# Tuning a minibinder against the type VI secretion tip protein TssI/VgrG

The target, TssI/VgrG from Gammaproteobacteria: MANSTGLQFTVKVGALPASTFAVVDFQLSEALNQPFALSLNLASALPDVDFGAVLDQPCELMVWYEGILQRRVSGIVSAFAQGDTGFRRTRYQADVRPALWRLGLRTNARIFQAQKPETIIGTLLEESGITDYAFALRHDHAPREYCVQYRESDLAFITRLAAEEGLYFFHEFEEGKHRVVFAD

The starting binder: MKKTITAREPMSPEMVALLLAFLRVPILTSKEERKKLLEKYDEIISSSDDDDDDDSDLEVEFED

This is the structural model for those sequences.
């Protein structure tokens, strides 16, 4: 098979030089109402990449065709593992997830009163430092007299509230954006 | 609905075109448009003509 198709995968992780990792392969899973999951198999000339320089750091996969960026997937490294060390290369594996995934790590109990669903969702996103989000709503979503989060993660709560309101969510990565969108 | 794409290099030109198309298809794309892309994928695999295709560089799966 000819290697002259012009296809290229690149990855950038945190503050590490862009040359640190080469992409061997990737698996990207996307579904409505779930954080995406990106699994990367990587190779590096470095046998001792510092886990602290990778875990919880921004990570961006880019797909290029003939030197033109075709697709971007951006997130944070949720898991990182060192694999086999060959003669010149060491293999690594990274899991990458959206910032939204972090809301699954915190459990709360609280009541929201007289607020629209999108306001409640926006509040939880902002609390977690997520400012790149959007609502694409075609219908009016009335304020909830009472909306209760009870011993569930912020992510489970947002997911349940969105479902109750007939909203779905997904991520966009266009033009340097890594944005969660809630739509009806 | 869940879309899973697995990709590795190197890749044939036909598979590159499919990869880029599958990457761009939103999850809410109509079943008809997904079916058309999957038909193109199946045609390329079938044109290998009963060969063992153990070395697929592109795998795509849709789940409910």
């Amino acid at each position: 098979m000819a290697n002259s198709t012009g296809l290229q995968f690149t990855v950038k992780v945190g503050a590490l030089p862009a040359s640190t990792f080469a992409v061997v392969d990737f698996q990207l899973s996307e579904a409505l109402n779930q954080p995406f999951a990106l699994s990367l198999n990587l190779a590096s000339a470095l046998p001792d990449v510092d886990f602290g320089a990778v875990l919880d750091q921004p990570c961006e996969l880019m797909v290029w065709y003939e030197g033109i960026l075709q697709r971007r997937v951006s997130g944070i490294v949720s898991a990182f593992a060192q694999g086999d060390t060959g003669f010149r290369r060491t293999r690594y594996q990274a899991d990458v997830r959206p910032a939204l995934w972090r809301l699954g790590l915190r459990t709360n109990a609280r009541i929201f009163q007289a607020q629209k669903p999108e306001t409640i969702i926006g509040t939880l996103l902002e609390e977690s430092g997520i400012t790149d989000y959007a609502f694409a709503l075609r219908h009016d979503h009335a304020p909830r007299e009472y909306c209760v989060q009870y011993r569930e993660s912020d992510l489970a709560f947002i997911t349940r509230l969105a479902a109750e309101e007939g909203l779905y969510f997904f991520h966009e990565f266009e033009e340097g954006k890594h944005r969660v969108v809630f739509a009806d | 609905m869940k879309k899973t794409i697995t990709a590795r290099e190197p890749m044939s030109p036909e598979m590159v075109a499919l990869l880029l198309a599958f990457l761009r298809v939103p999850i809410l794309t109509s079943k008809e448009e997904r079916k058309k892309l999957l038909e193109k994928y199946d045609e390329i695999i079938s044109s290998s003509d009963d060969d063992d295709d153990d070395d697929s560089d592109l795998e795509v799966e849709f789940e409910d």

All structures and effects on binding here are computed predictions, not measurements.

## Step 1: I5→S + V16→E + L20→M

The binder's first strand pairs with a target strand, with I5 forming a backbone hydrogen bond to target L28. On the binder's first helix, V16 rests against target T5, L7 and Y65, and L20 against target Y65 and Q70.

On this prediction, the swaps would make binding far weaker, so the starting design remains the incumbent. The variant cannot be placed reliably on the target. Burying a charged glutamate beside leucine and tyrosine is a plausible cause, though the other swaps may contribute.

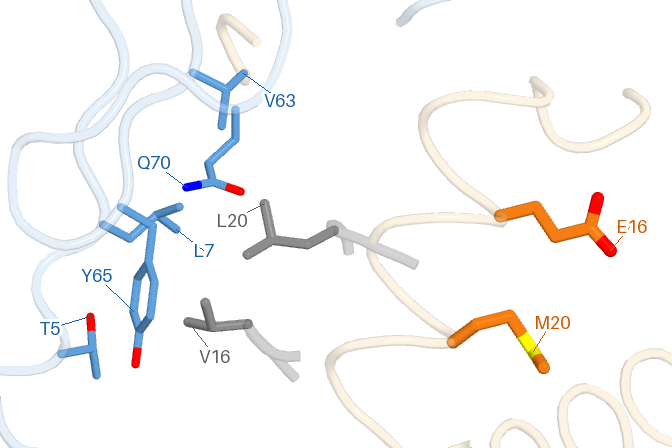
V16→E + L20→M overlaid on the incumbent's pose near target L7, Y65 and Q70, with old side chains gray, new ones orange and target residues blue. Here and below, any dashes link polar atoms that lie close in one sampled model; the text goes by what most predictions agree on, which may be fewer bonds.

## Step 2: T4→F

T4, in the binder's pairing strand, lies against target Q27 and hydrogen-bonds to target S29.

Once T4→F is introduced, the predicted interaction weakens, and the incumbent stays. Phenylalanine touches S29 but loses both the hydrogen bond and the Q27 contact. These polar neighbors probably suit a small hydroxyl side chain better than a ring.

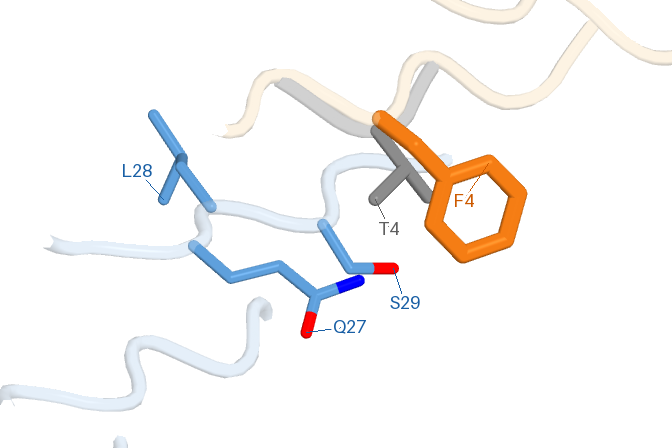
T4→F beside target Q27, L28 and S29.

## Step 3: L19→M + L23→V + R24→M

All three sit on the binder's first helix. L19 meets target L7 and F9. L23 meets target V63 and R71, hydrogen-bonding to the latter through its backbone, and R24 hydrogen-bonds to target Q70.

Modelled engagement of the target wanes sharply, and the variant is dropped. M19 trades target L7 for F26 and V63. V23 keeps its bond to R71 but no longer reaches V63, while M24 touches Q70 without bonding. Altered hydrophobic fit and the missing hydrogen bond may both matter.

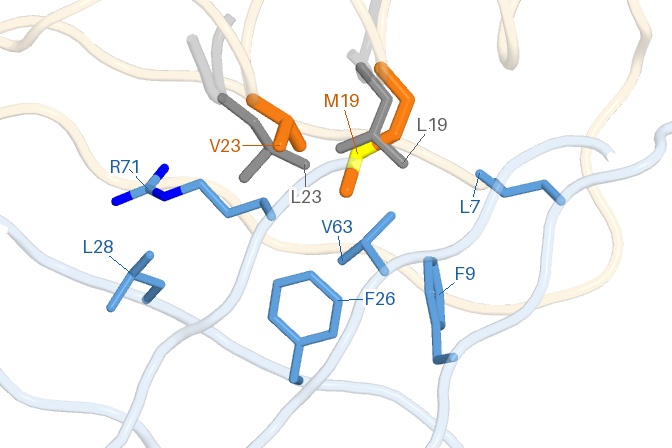
L19→M + L23→V among target L7, F9, F26, V63 and R71.

## Step 4: T6→H + A7→N + L28→V

In the binder's strand, T6 hydrogen-bonds to target Q27, and A7 nestles against target F9 and F26, pairing with the F26 backbone. Binder L28, in a loop, touches target L32 and Y168.

As a variant of the incumbent, this design is predicted to be a far weaker binder and is set aside. No dependable bound arrangement emerges. A larger, polar asparagine may fit poorly against two aromatic rings, but its effect is not isolated.

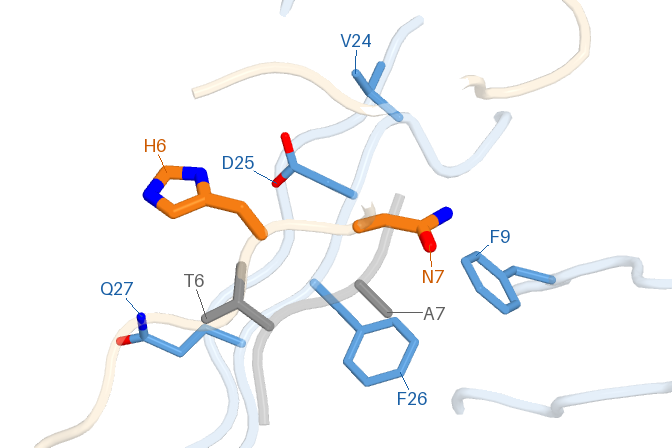
T6→H + A7→N overlaid on the incumbent's pose near target F9, F26 and Q27.

## Step 5: K3→R + I5→T + P13→G

Binder K3 makes a backbone hydrogen bond and a salt bridge with target E30, and I5 pairs with target L28. P13, on the binder's first helix, touches target T5.

This variant is expected to bind more weakly than the incumbent, which stands. The strand bonds and salt bridge survive, but R3 brings its positive charge near target R71, and G13 only grazes target T5. Repulsion, a more flexible helix or reduced hydrophobicity at position 5 could each contribute.

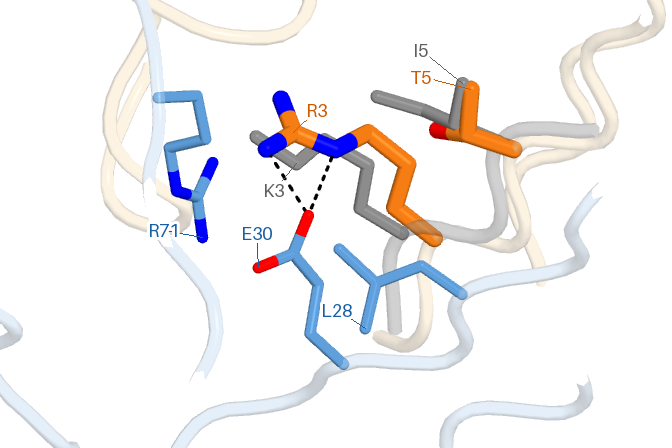
K3→R + I5→T with target L28, E30 and R71.

## Step 6: L20→I + I27→L + E61→K

Binder L20 lies against target Y65 and Q70, and the loop residue I27 against target E30, A31 and L32. E61, in the binder's second strand, has no lasting contact with the target.

On this prediction, the swaps would make binding stronger, and the variant becomes the incumbent. I20 and L27 keep the same partners, and K61 stays out of contact, so the contacts do not explain the gain. Moving a side-chain branch may subtly improve the fit.

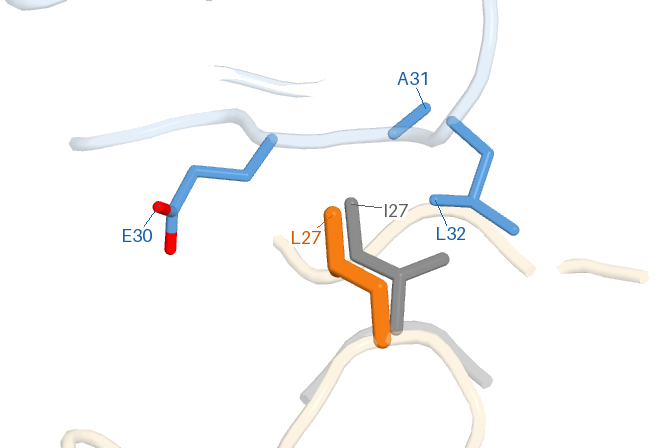
I27→L against target E30, A31 and L32.

## Step 7: I5→L + E9→K + L28→Y

Binder I5 pairs with target L28. E9, in the loop after the binder's strand, touches target F9 and hydrogen-bonds to its backbone. Binder L28 meets target L32 and Y168.

Once these swaps are introduced, the computed interaction persists about unaltered, so they are not kept. L5 preserves the pairing and adds contact with target F26. K9 touches target L7 and F9 without the hydrogen bond, and Y28 makes no consistent contact. The changes may each be minor, or they may cancel.

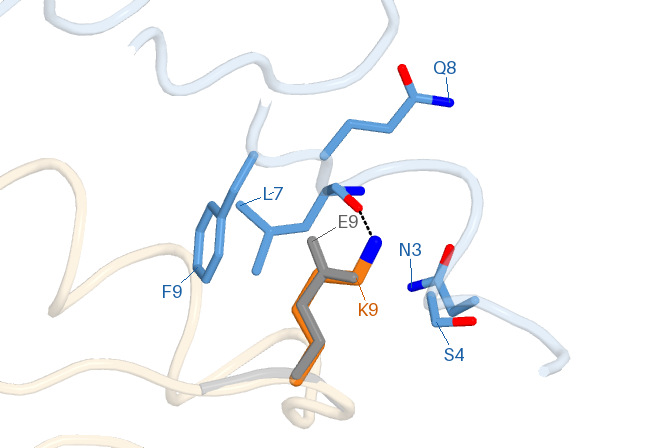
E9→K near target L7, Q8 and F9.

## Step 8: E9→W + V16→A + L19→F

Binder E9 hydrogen-bonds to the backbone of target F9. On the helix, V16 touches target L7 and Y65, and L19 touches target L7 and F9.

Predicted engagement of the target falls steeply, leaving the incumbent in place. W9 spreads over target L7, Q8 and F9 but loses the hydrogen bond, as lysine did in the previous step. A16 no longer reaches Y65, and F19 extends to target F26. A gap at 16 or crowding by the new rings may outweigh the added contact.

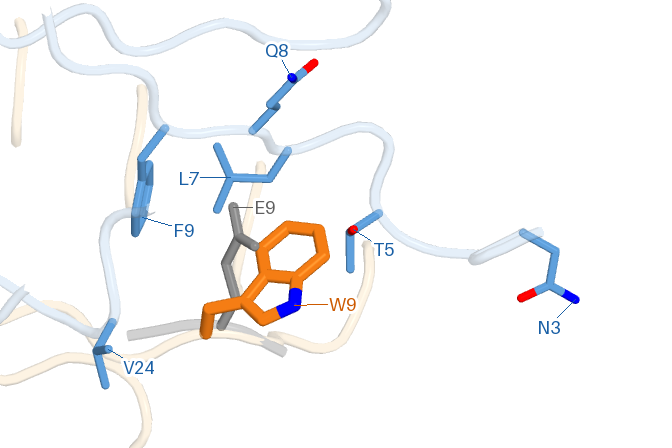
E9→W near target L7, Q8 and F9.

## Step 9: K2→I

K2, near the start of the binder's strand, rests against target A31.

As a variant of the incumbent, K2→I is predicted to be about an equally effective binder and is not adopted. Isoleucine touches the same alanine, suggesting that lysine's charge contributes little here.

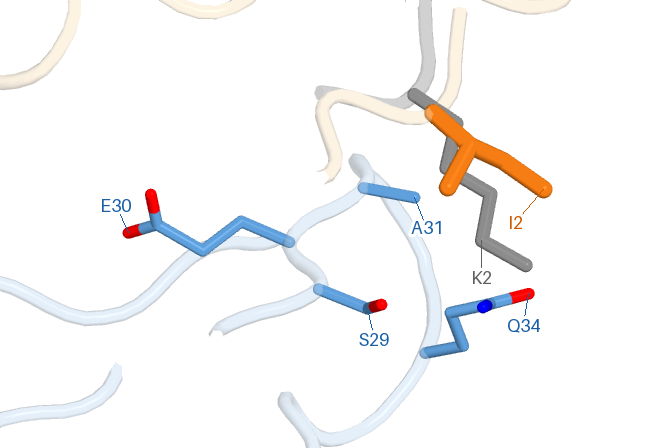
K2→I beside target A31, with S29, E30 and Q34.

## Step 10: R8→K + R24→L + L27→I

The binder's loop residue R8 lies against target D25 and forms a salt bridge with it. Binder R24 hydrogen-bonds to target Q70, and L27 meets target E30, A31 and L32.

This variant is a weaker binder than the incumbent in the model and is discarded. K8 still touches D25 but loses the salt bridge, and L24 scarcely reaches Q70. I27, which reverses part of step 6, keeps the same partners. The lost polar bonds are plausible causes, although the reversal may also count.

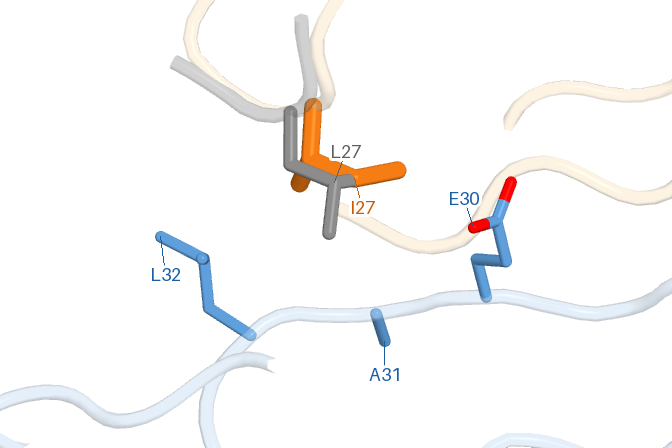
L27→I against target E30, A31 and L32.

## Step 11: L28→D

Binder L28, in the loop after the first helix, contacts target L32 and Y168.

On this prediction, L28→D would make binding stronger, and it enters the incumbent. Aspartate merely brushes L32 and leaves Y168, so no new contact explains the gain. As step 7 also suggests, leucine's contacts seem dispensable; a short polar residue may simply suit the loop better.

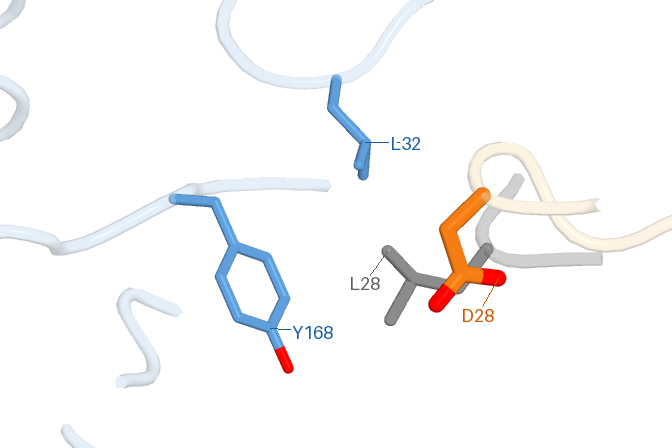
L28→D near target L32 and Y168.

## Step 12: K2→T + I5→F + T6→L

Along the binder's strand, K2 touches target A31, I5 pairs with target L28, and T6 hydrogen-bonds to target Q27.

Once these swaps are introduced, the modelled interaction weakens greatly, and the incumbent holds. T2 makes only glancing contacts, and L6 touches Q27 without bonding. F5 keeps the pairing and presses against target F26 and L28. Elsewhere, binder T4 gains contact with target S29, while binder L23 loses its backbone bond to target R71. The bulky ring may be nudging the helix aside.

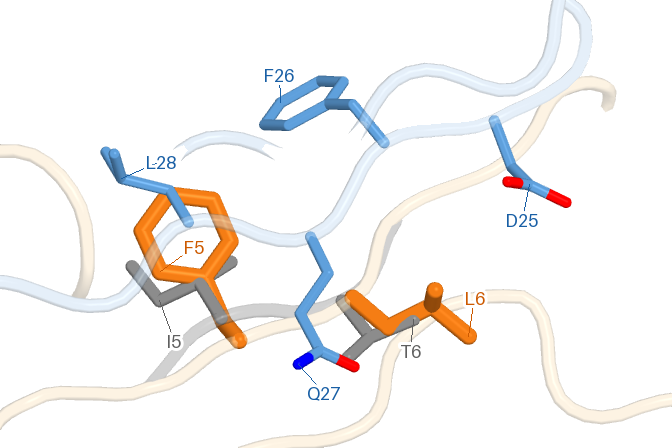
I5→F + T6→L along target D25, F26, Q27 and L28.

## Step 13: K3→I

Binder K3 forms a backbone bond and a salt bridge with target E30, but also sits near the positively charged target R71.

Computed engagement of the target persists roughly unchanged, so lysine stays. I3 retains the backbone bond while shedding both the attraction and the repulsion, which may offset each other.

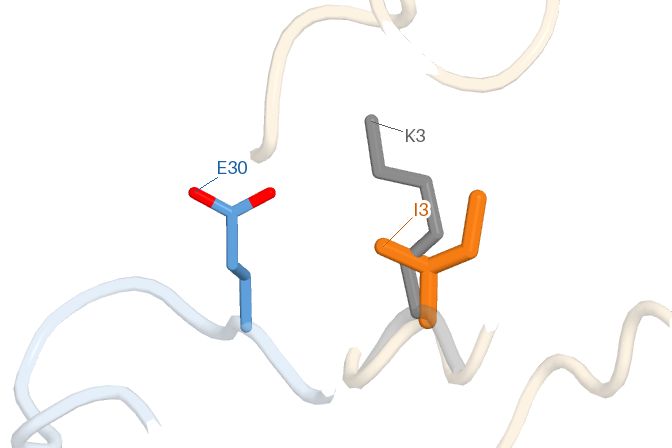
K3→I beside target E30.

## Step 14: K2→I + V16→I + T29→A

Binder K2 touches target A31, and V16 touches target L7 and Y65. T29, in a binder loop, has no persistent target contact.

As a variant of the incumbent, this design is predicted to be a stronger binder, and it takes over. I2 and I16 keep the same partners, A29 remains out of contact, and binder K3 now also leans on target E30. Since K2→I alone changed little earlier, a fuller hydrophobic fit at 16 is a reasonable guess, though T29→A or the combination could be responsible.

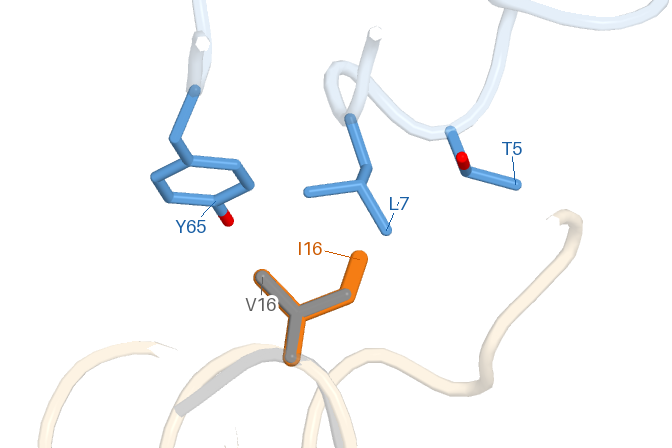
V16→I near target T5, L7 and Y65.

## Step 15: I2→V + A7→F + D28→E

Binder I2 touches target A31, and A7 tucks against target F9 and F26 while pairing with the F26 backbone. D28 only skims target L32.

This variant is expected to bind far more weakly than the incumbent and is rejected. Its position on the target is too uncertain to read contacts. As in step 4, enlarging A7 may obstruct strand pairing, though neither step tests that alone.

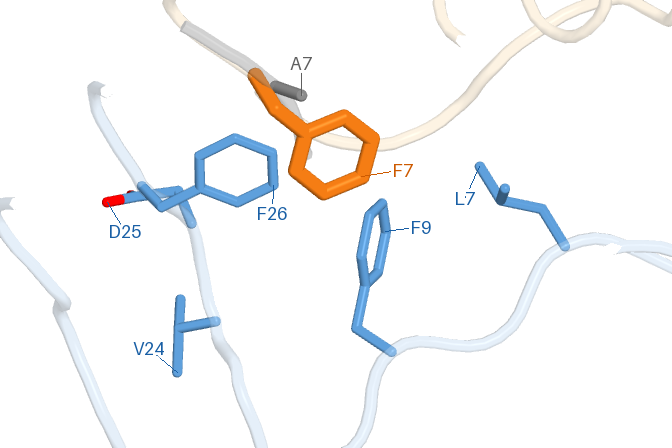
A7→F near target F9, V24 and F26.

## What this target wants

The best design comes from step 14 and carries K2→I + V16→I + L20→I + I27→L + L28→D + T29→A + E61→K. Its modelled interface is confident, and it is predicted to bind far better than the start.

Its sequence: MIKTITAREPMSPEMIALLIAFLRVPLDASKEERKKLLEKYDEIISSSDDDDDDDSDLEVKFED

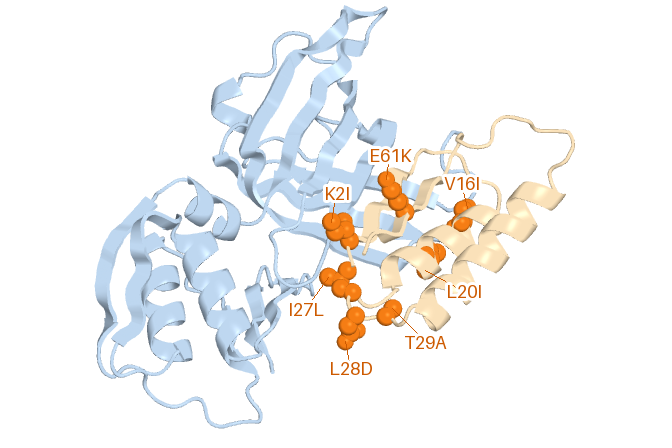
The final complex, with the target pale blue, the binder pale orange and side chains that differ from the start as orange spheres.

The predictions favor a binder strand whose positions 3, 5 and 7 pair with the backbone of target E30, L28 and F26. They favor a small alanine at 7, isoleucine or leucine at 5, and threonines at 4 and 6 to bond with target S29 and Q27. Binder positions 2 and 3 each tolerate lysine or isoleucine.

On the binder's helix, they favor medium aliphatic side chains (I16, L19, I20 and L23) covering target L7, F9, V63 and Y65. Around this core, the best design has R8 reaching target D25, R24 reaching target Q70, L27 against target E30, A31 and L32, and a short, polar D28.

The predictions disfavor an aromatic ring at binder position 4. Less certainly, because these swaps come in groups, they argue against enlarging 7, putting rings at 5 or 19, shrinking or charging 16, and giving up the polar bonds at 6, 8 and 24.